Designing a minibinder for a Thermomonospora TraR/DksA regulator

The target is a TraR/DksA family transcriptional regulator from Thermomonospora, possibly a single domain of it.

Target sequence: MATDAPGRLSSVQLQALRERIEADLSWRAIRLDQLVTRLREDPLSGTERPGLLAEVIAAETHLAELRRALERIGEGDFGRCERCGDPIGYALLKLRPLTSRCATCR

Starting binder sequence: SKEEIKKEAEEKLKKYEEMEKADKNPPYFDPEELERQKKRLKELAKEYGLSDEEYLKQIMSLAEIVENIASKIGLYKFALEEYEENN

A model of the two together, with the target as the first chain:
């Protein structure tokens, strides 16, 4: 039984992860737009709006991570460690779909 | 006040540094992303004319929002650095 090592994602596993990433991207893009709209409607000039800029930055960061993951899916590199190239196991990707480094290269 | 923010950042930094030491399998941390967040905070603070206190509050808020412990540590350190720079 040669299934103990991290292996390549099956096409079904890859499709499931892609769909999760696409769905997450879609609703988070809507969330960012809502945050930016609120920021533009109520600029922070002298206001007590702590955290709104932080929320925008956090949302921008998360969207960039999701877009990078989709780029890697399109290029065929998704599920491979960016440092060493070894496959990242499906179990880890199921928990953390945006994982880009294997446990060794972390 | 700025002093209260400094004290909170020091407390948070100590807490998360202890948590990082205890974590035997830490998740991936991207130091280049941390630097982009710092730059973005500076840009937005200037664009919207934040006072020093408002700016420090935004750094603290971002540190609370991010989940990655190493990112939290970096942002709380950044808050302390910016406090010293502006005093």
């Amino acid at each position: 039984m040669a299934t103990d090592a991290p292996g390549r994602l099956s096409s079904v596993q890859l499709q499931a992860l892609r769909e999760r990433i696409e769905a997450d991207l879609s609703w988070r893009a809507i969330r960012l737009d809502q945050l930016v709209t609120r920021l533009r409607e109520d600029p922070l000039s002298g206001t007590e709006r702590p955290g709104l800029l932080a929320e925008v930055i956090a949302a921008e960061t998360h969207l960039a991570e999701l877009r990078r993951a989709l780029e890697r899916i399109g290029e065929g590199d998704f599920g491979r460690c960016e440092r060493c190239g070894d496959p990242i196991g499906y179990a880890l990707l199921k928990l953390r779909p945006l994982t880009s480094r294997c446990a060794t290269c972390r | 006040s700025k002093e209260e923010i400094k004290k909170e950042a020091e407390e948070k930094l100590k807490k998360y540094e202890e948590m990082e030491k205890a974590d035997k399998n830490p998740p991936y941390f991207d130091p280049e992303e941390l630097e982009r967040q710092k730059k973005r905070l500076k840009e937005l603070a200037k664009e919207y004319g934040l006072s020093d206190e408002e700016y420090l509050k935004q750094i603290m808020s971002l540190a609370e929002i991010v989940e990655n412990i190493a990112s939290k540590i970096g942002l709380y350190k950044f808050a302390l650095e910016e406090y010293e720079e502006n005093n």

All structures and binding effects described here are computed predictions, not measurements.

1. What do the binder substitutions E33M and L62V do? The mutant scores below the starting design, the parent sequence for now, and has no reliable bound pose. In the parent, E33 hydrogen-bonds to target T61, and L62 rests against target A54, I57 and A58. Methionine cannot readily replace that bond and valine has less reach, so either could be responsible.

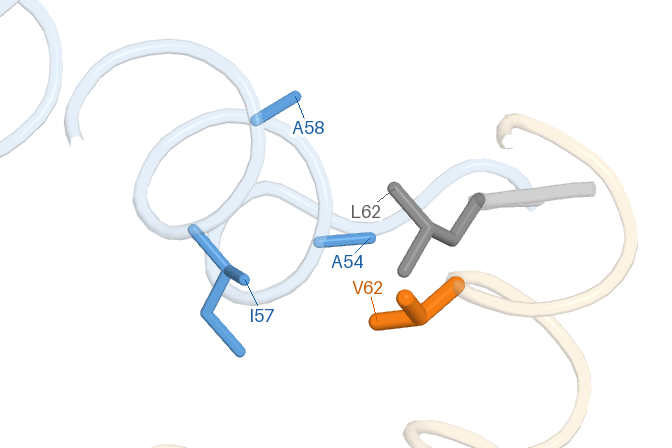
L62V beside target A54, I57 and A58, with the old side chain gray, the new one orange and target residues blue. Only one of the repeated predictions is pictured each time, with dashes for its possible hydrogen bonds; the text counts only contacts that most of the models share.

2. How does the binder fare with E54L and K57F? It scores level with the parent sequence, which is retained. Position 54 trades a faint contact with target T47 for one with P50, while phenylalanine lies against target P50 as lysine did. The added hydrophobicity seems to find little new surface to cover.

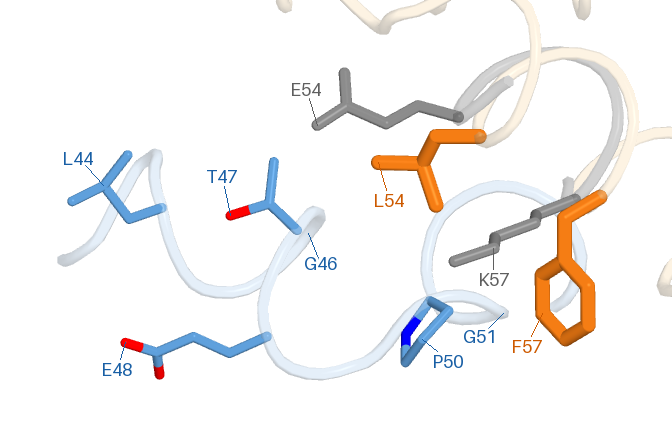
K57F and E54L near target T47, P50 and G51.

3. What about R36K with L62D? This mutant scores far below the parent sequence, and its placement is uncertain. Lysine keeps the positive charge that R36 held near target R68. Aspartate brings a charge to the position facing nonpolar target A54, I57 and A58, making it the likelier culprit.

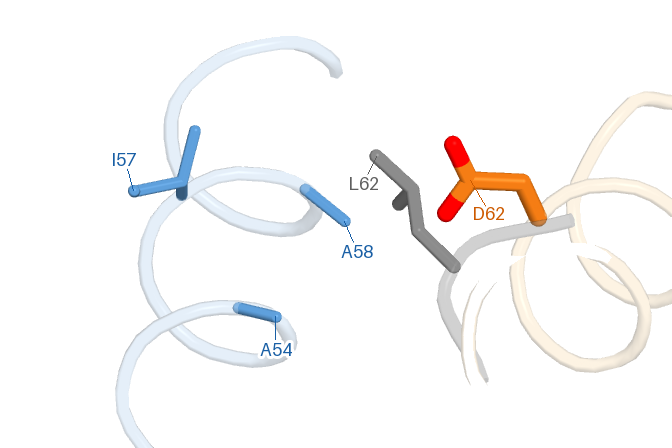
L62D with target A54, I57 and A58.

4. What follows from P26L and P27E in the binder's loop? The pair is predicted to stabilize the complex and enters the parent sequence. Position 26 gives up a backbone hydrogen bond to target R106 and now only grazes it. However, E27 lies against target R96 and forms a salt bridge where proline hardly made contact. That charge pairing plausibly explains the gain.

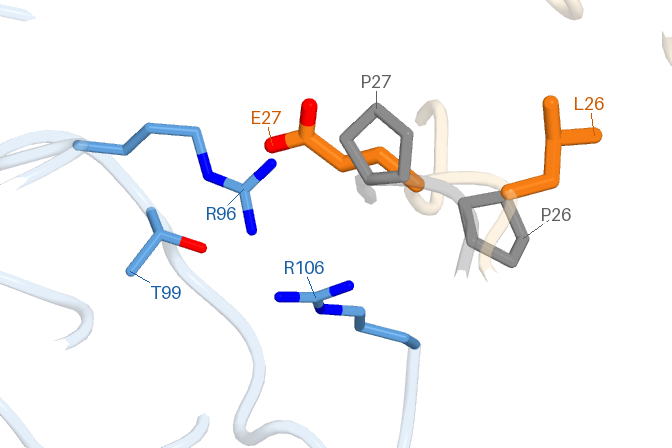
P27E and P26L near target R96, T99 and R106.

5. How does R40G affect the complex? It is predicted to destabilize it severely, leaving no dependable pose. Binder R40 both leans on target I57 and forms a salt bridge with target E60. Glycine can do neither, and may also loosen the binder's second helix.

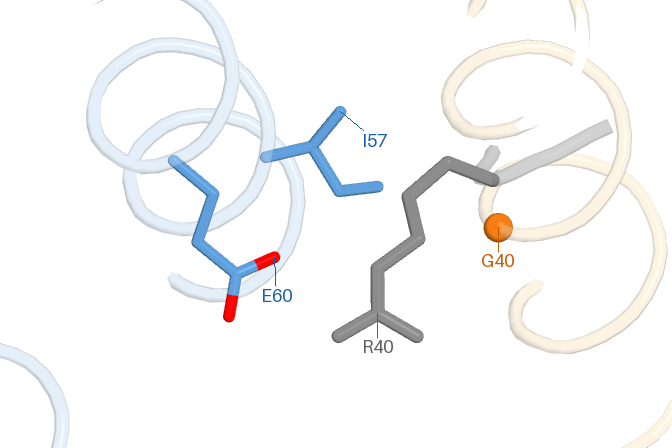
R40G beside target I57 and E60.

6. What happens with E33Y and L62E? The mutant is predicted to bind much more weakly, in a different pose. Y33 loses the hydrogen bond to target T61 and finds no lasting partner. E62 leaves the target's A54, I57 and A58 patch and merely brushes T61, again suggesting that this patch accepts charge poorly.

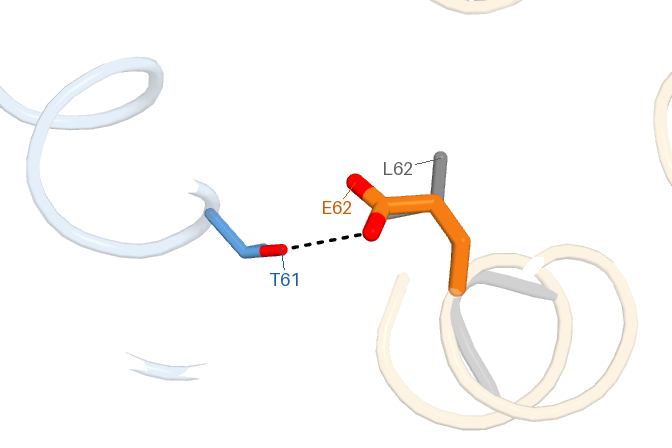
L62E near target T61, with the old binder overlaid on the new pose.

7. What is the effect of K57A? The mutant is predicted to bind more tightly and becomes the parent sequence. By this stage binder K57 has no consistent target contact, whereas alanine sits against target P50. Binder Y48 and L50 also gain contact with target R49, although Q58 loses some of its contacts. A short side chain may let the helix settle more comfortably.

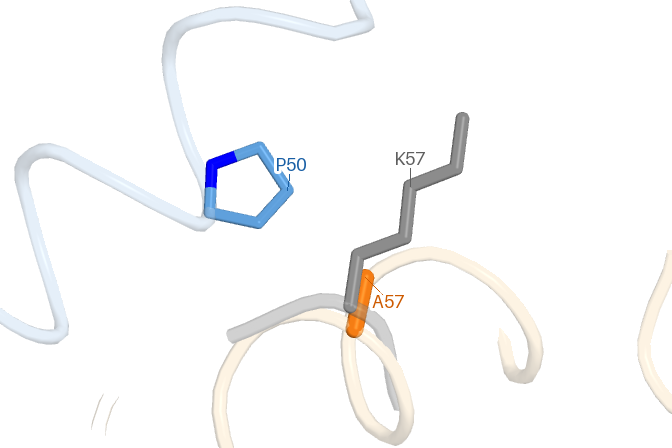
K57A next to target P50.

8. Where do L41K and E54K lead? The mutant scores well below the parent sequence and cannot be docked with confidence. Binder L41 covered target I57, and E54 met target P50. Burying a lysine against isoleucine is probably costly, though the charge reversal at 54 may contribute.

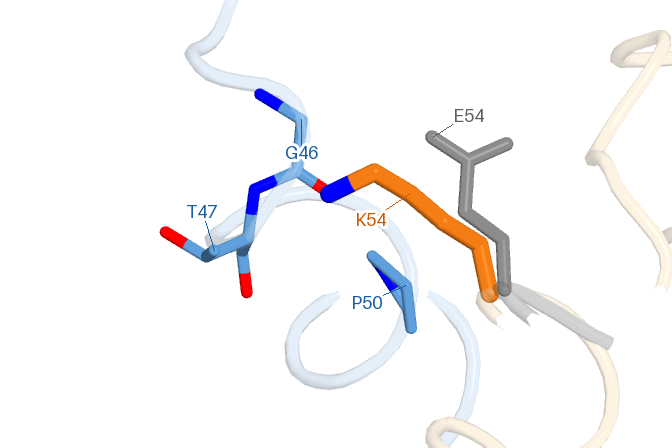
E54K near target G46, T47 and P50, with the mutant overlaid on the earlier pose.

9. And N25H together with R40Q? These substitutions are predicted to destabilize the complex greatly, and the pose shifts. H25 loses the backbone hydrogen bond that N25 made to target R106. Q40 hydrogen-bonds to the backbone of target E60, but the salt bridge and I57 contact are gone. Binder E27 also loses its bridge to target R96, and several like charges approach across the interface.

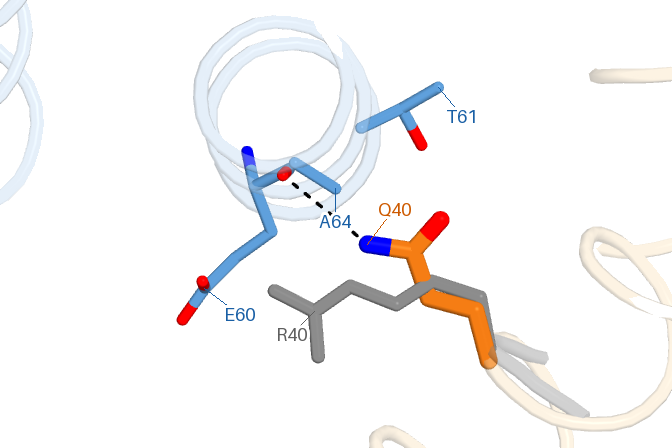
R40Q near target E60, T61 and A64, with the old binder overlaid on the new pose.

10. What comes of E54A and Q58K? Predicted binding is much weaker, with no trustworthy pose. In the parent sequence both residues touch target P50, and Q58 also meets target L53. Lysine may be ill suited to that nonpolar surface, but the shortening at 54 cannot be ruled out.

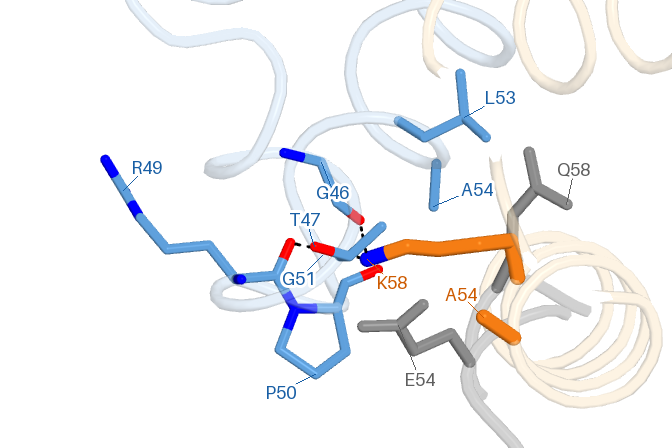
Q58K and E54A near target P50, L53 and A54.

11. How does Y48F compare with the parent sequence? It scores far lower. The ring still touches target L39 and L53 but exchanges R49 for P43. Binder L50 also loses target R49, while E54 and A57 lose target P50. Tyrosine's hydroxyl may help position this end of the interface, though the contacts do not show how.

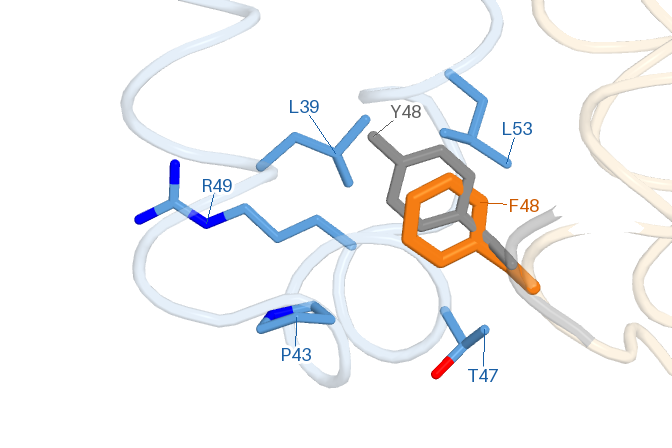
Y48F among target L39, P43, R49 and L53.

12. What do Q58M and I69P bring? Predicted binding is essentially unchanged, so neither is kept. Methionine adds target A54 to glutamine's contacts with P50 and L53. Binder position 69 has no stable contact before or after, but proline could strain its helix and mask a gain.

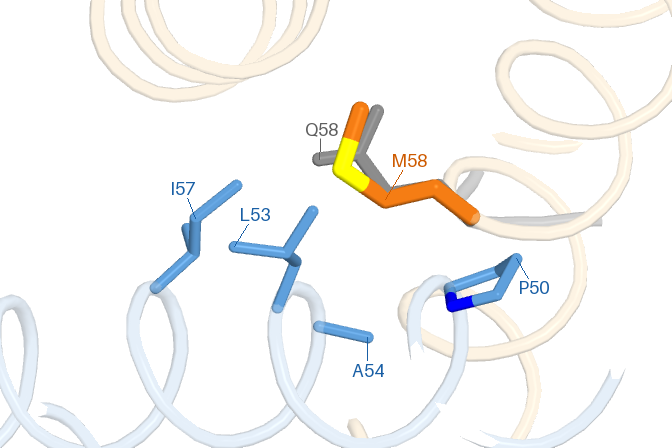
Q58M with target P50, L53, A54 and I57.

13. What is the result of N25Y and L26F? The mutant falls far below the parent sequence. Y25 swaps the backbone hydrogen bond to target R106 for contact with target L92, L95 and R96, while F26 lies against R106, which leucine only skimmed. The pose shifts, and contacts with target R49 and P50 disappear. The rings may engage one site at another's expense.

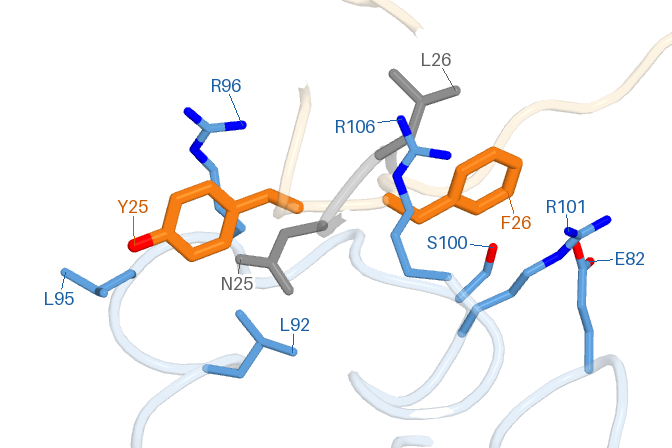
L26F and N25Y near target L92, L95, R96 and R106, with the old binder overlaid on the new pose.

14. What happens when Q58M accompanies E33I? The mutant scores above the parent sequence and replaces it. Position 33 gives up its hydrogen bond to target T61 and rests against target E65, removing an acid from that acidic neighborhood. M58 again covers target P50, L53 and A54. Either could help, and neither is tested alone.

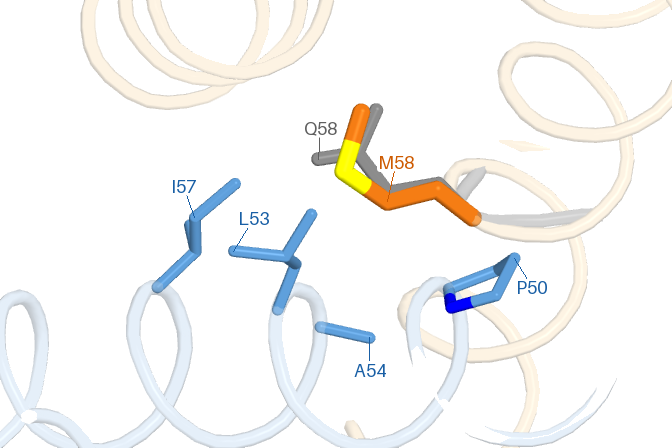
Q58M against target P50, L53, A54 and I57.

15. How do L62Y and I65W perform? They are predicted to destabilize the complex. Y62 adds target A54 to its I57 and A58 contacts, and W65 adds target A58 to A54 and E55. However, binder Q37 loses target I57 and its hydrogen bond to T61, and Y48 trades target R49 for L39. The bulky rings may displace the neighboring binder helix.

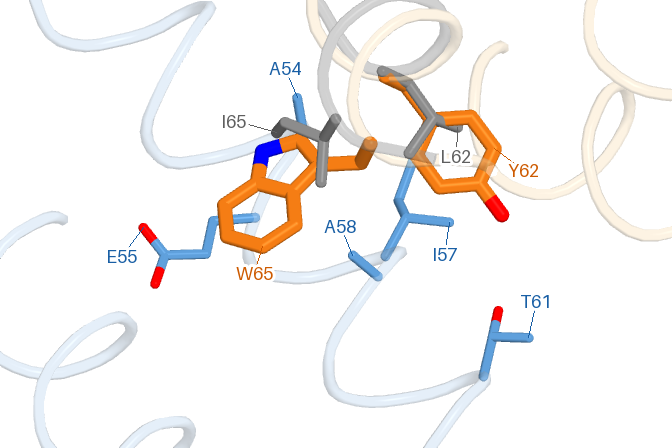
L62Y and I65W beside target A54, E55, I57 and A58.

16. What about L26P with E32D? The mutant scores about the same as the parent sequence, which stays. Proline grazes target R106 as leucine did, and neither acid at binder position 32 holds a contact. Since restoring P26 costs little here, P27E looks the likelier source of the earlier loop gain.

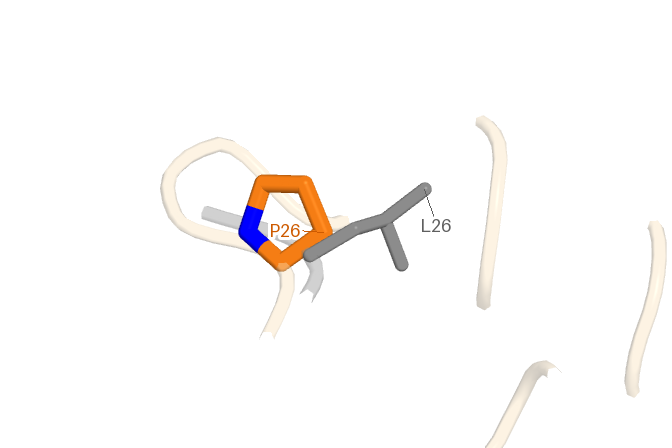
L26P, with no target residue near enough to draw.

17. What does L26W do alone? Predicted binding barely moves, and leucine is retained. Tryptophan also makes only glancing contact with target R106, so this position appears tolerant of size.

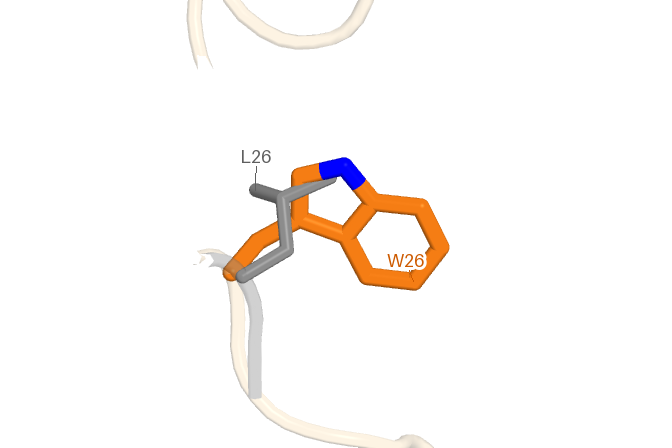
L26W, with no target residue within drawing range.

18. How does the binder respond to E20Y and L41M? It scores on a par with the parent sequence, and neither substitution is adopted. Position 20 has no steady target contact either way. Methionine covers target I57 as leucine did, apparently an adequate nonpolar replacement.

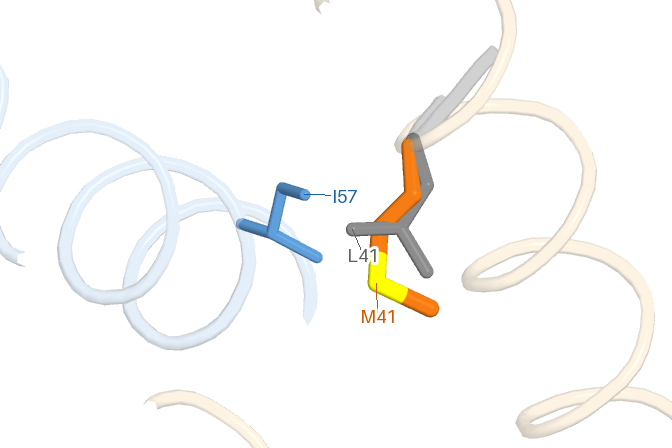
L41M beside target I57.

The best design is the mutant from trial 14, carrying P26L, P27E, E33I, K57A and Q58M. It scores far above the starting design and has a confidently predicted interface.

Final binder sequence: SKEEIKKEAEEKLKKYEEMEKADKNLEYFDPEILERQKKRLKELAKEYGLSDEEYLAMIMSLAEIVENIASKIGLYKFALEEYEENN

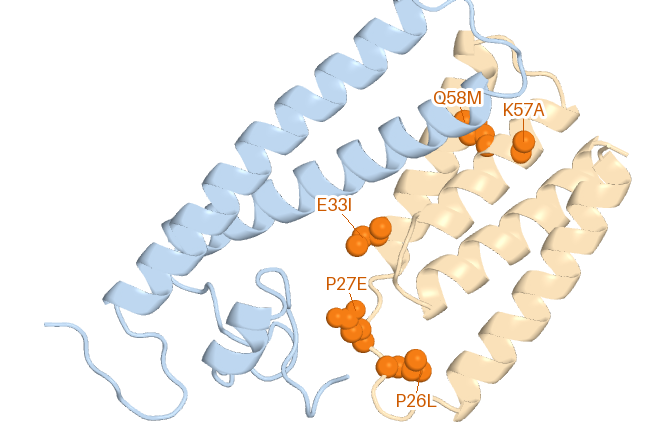
The final complex, with the target pale blue, the binder pale orange and side chains that differ from the start as orange spheres.

The predictions favor nonpolar cover for the target's helical face at P50, L53, A54, I57 and A58. Binder L44, L50, M58, L62 and I65 supply it, along with leucine or methionine at 41 and a small alanine at 57. Position 48 favors tyrosine over phenylalanine beside target R49 and L53, and isoleucine suits position 33, at least alongside M58. Polar contacts frame this surface: binder R40 pairs with target E60 and E27 with target R96, while Q37 hydrogen-bonds to target T61 and Y28 to target R101.

The predictions argue against removing R40 or Y48. Judging from paired substitutions, they also disfavor charges at binder positions 41, 58 and 62, large rings at both 62 and 65, and rings in place of N25. Extra contacts seem useful only when the rest of the interface stays in place.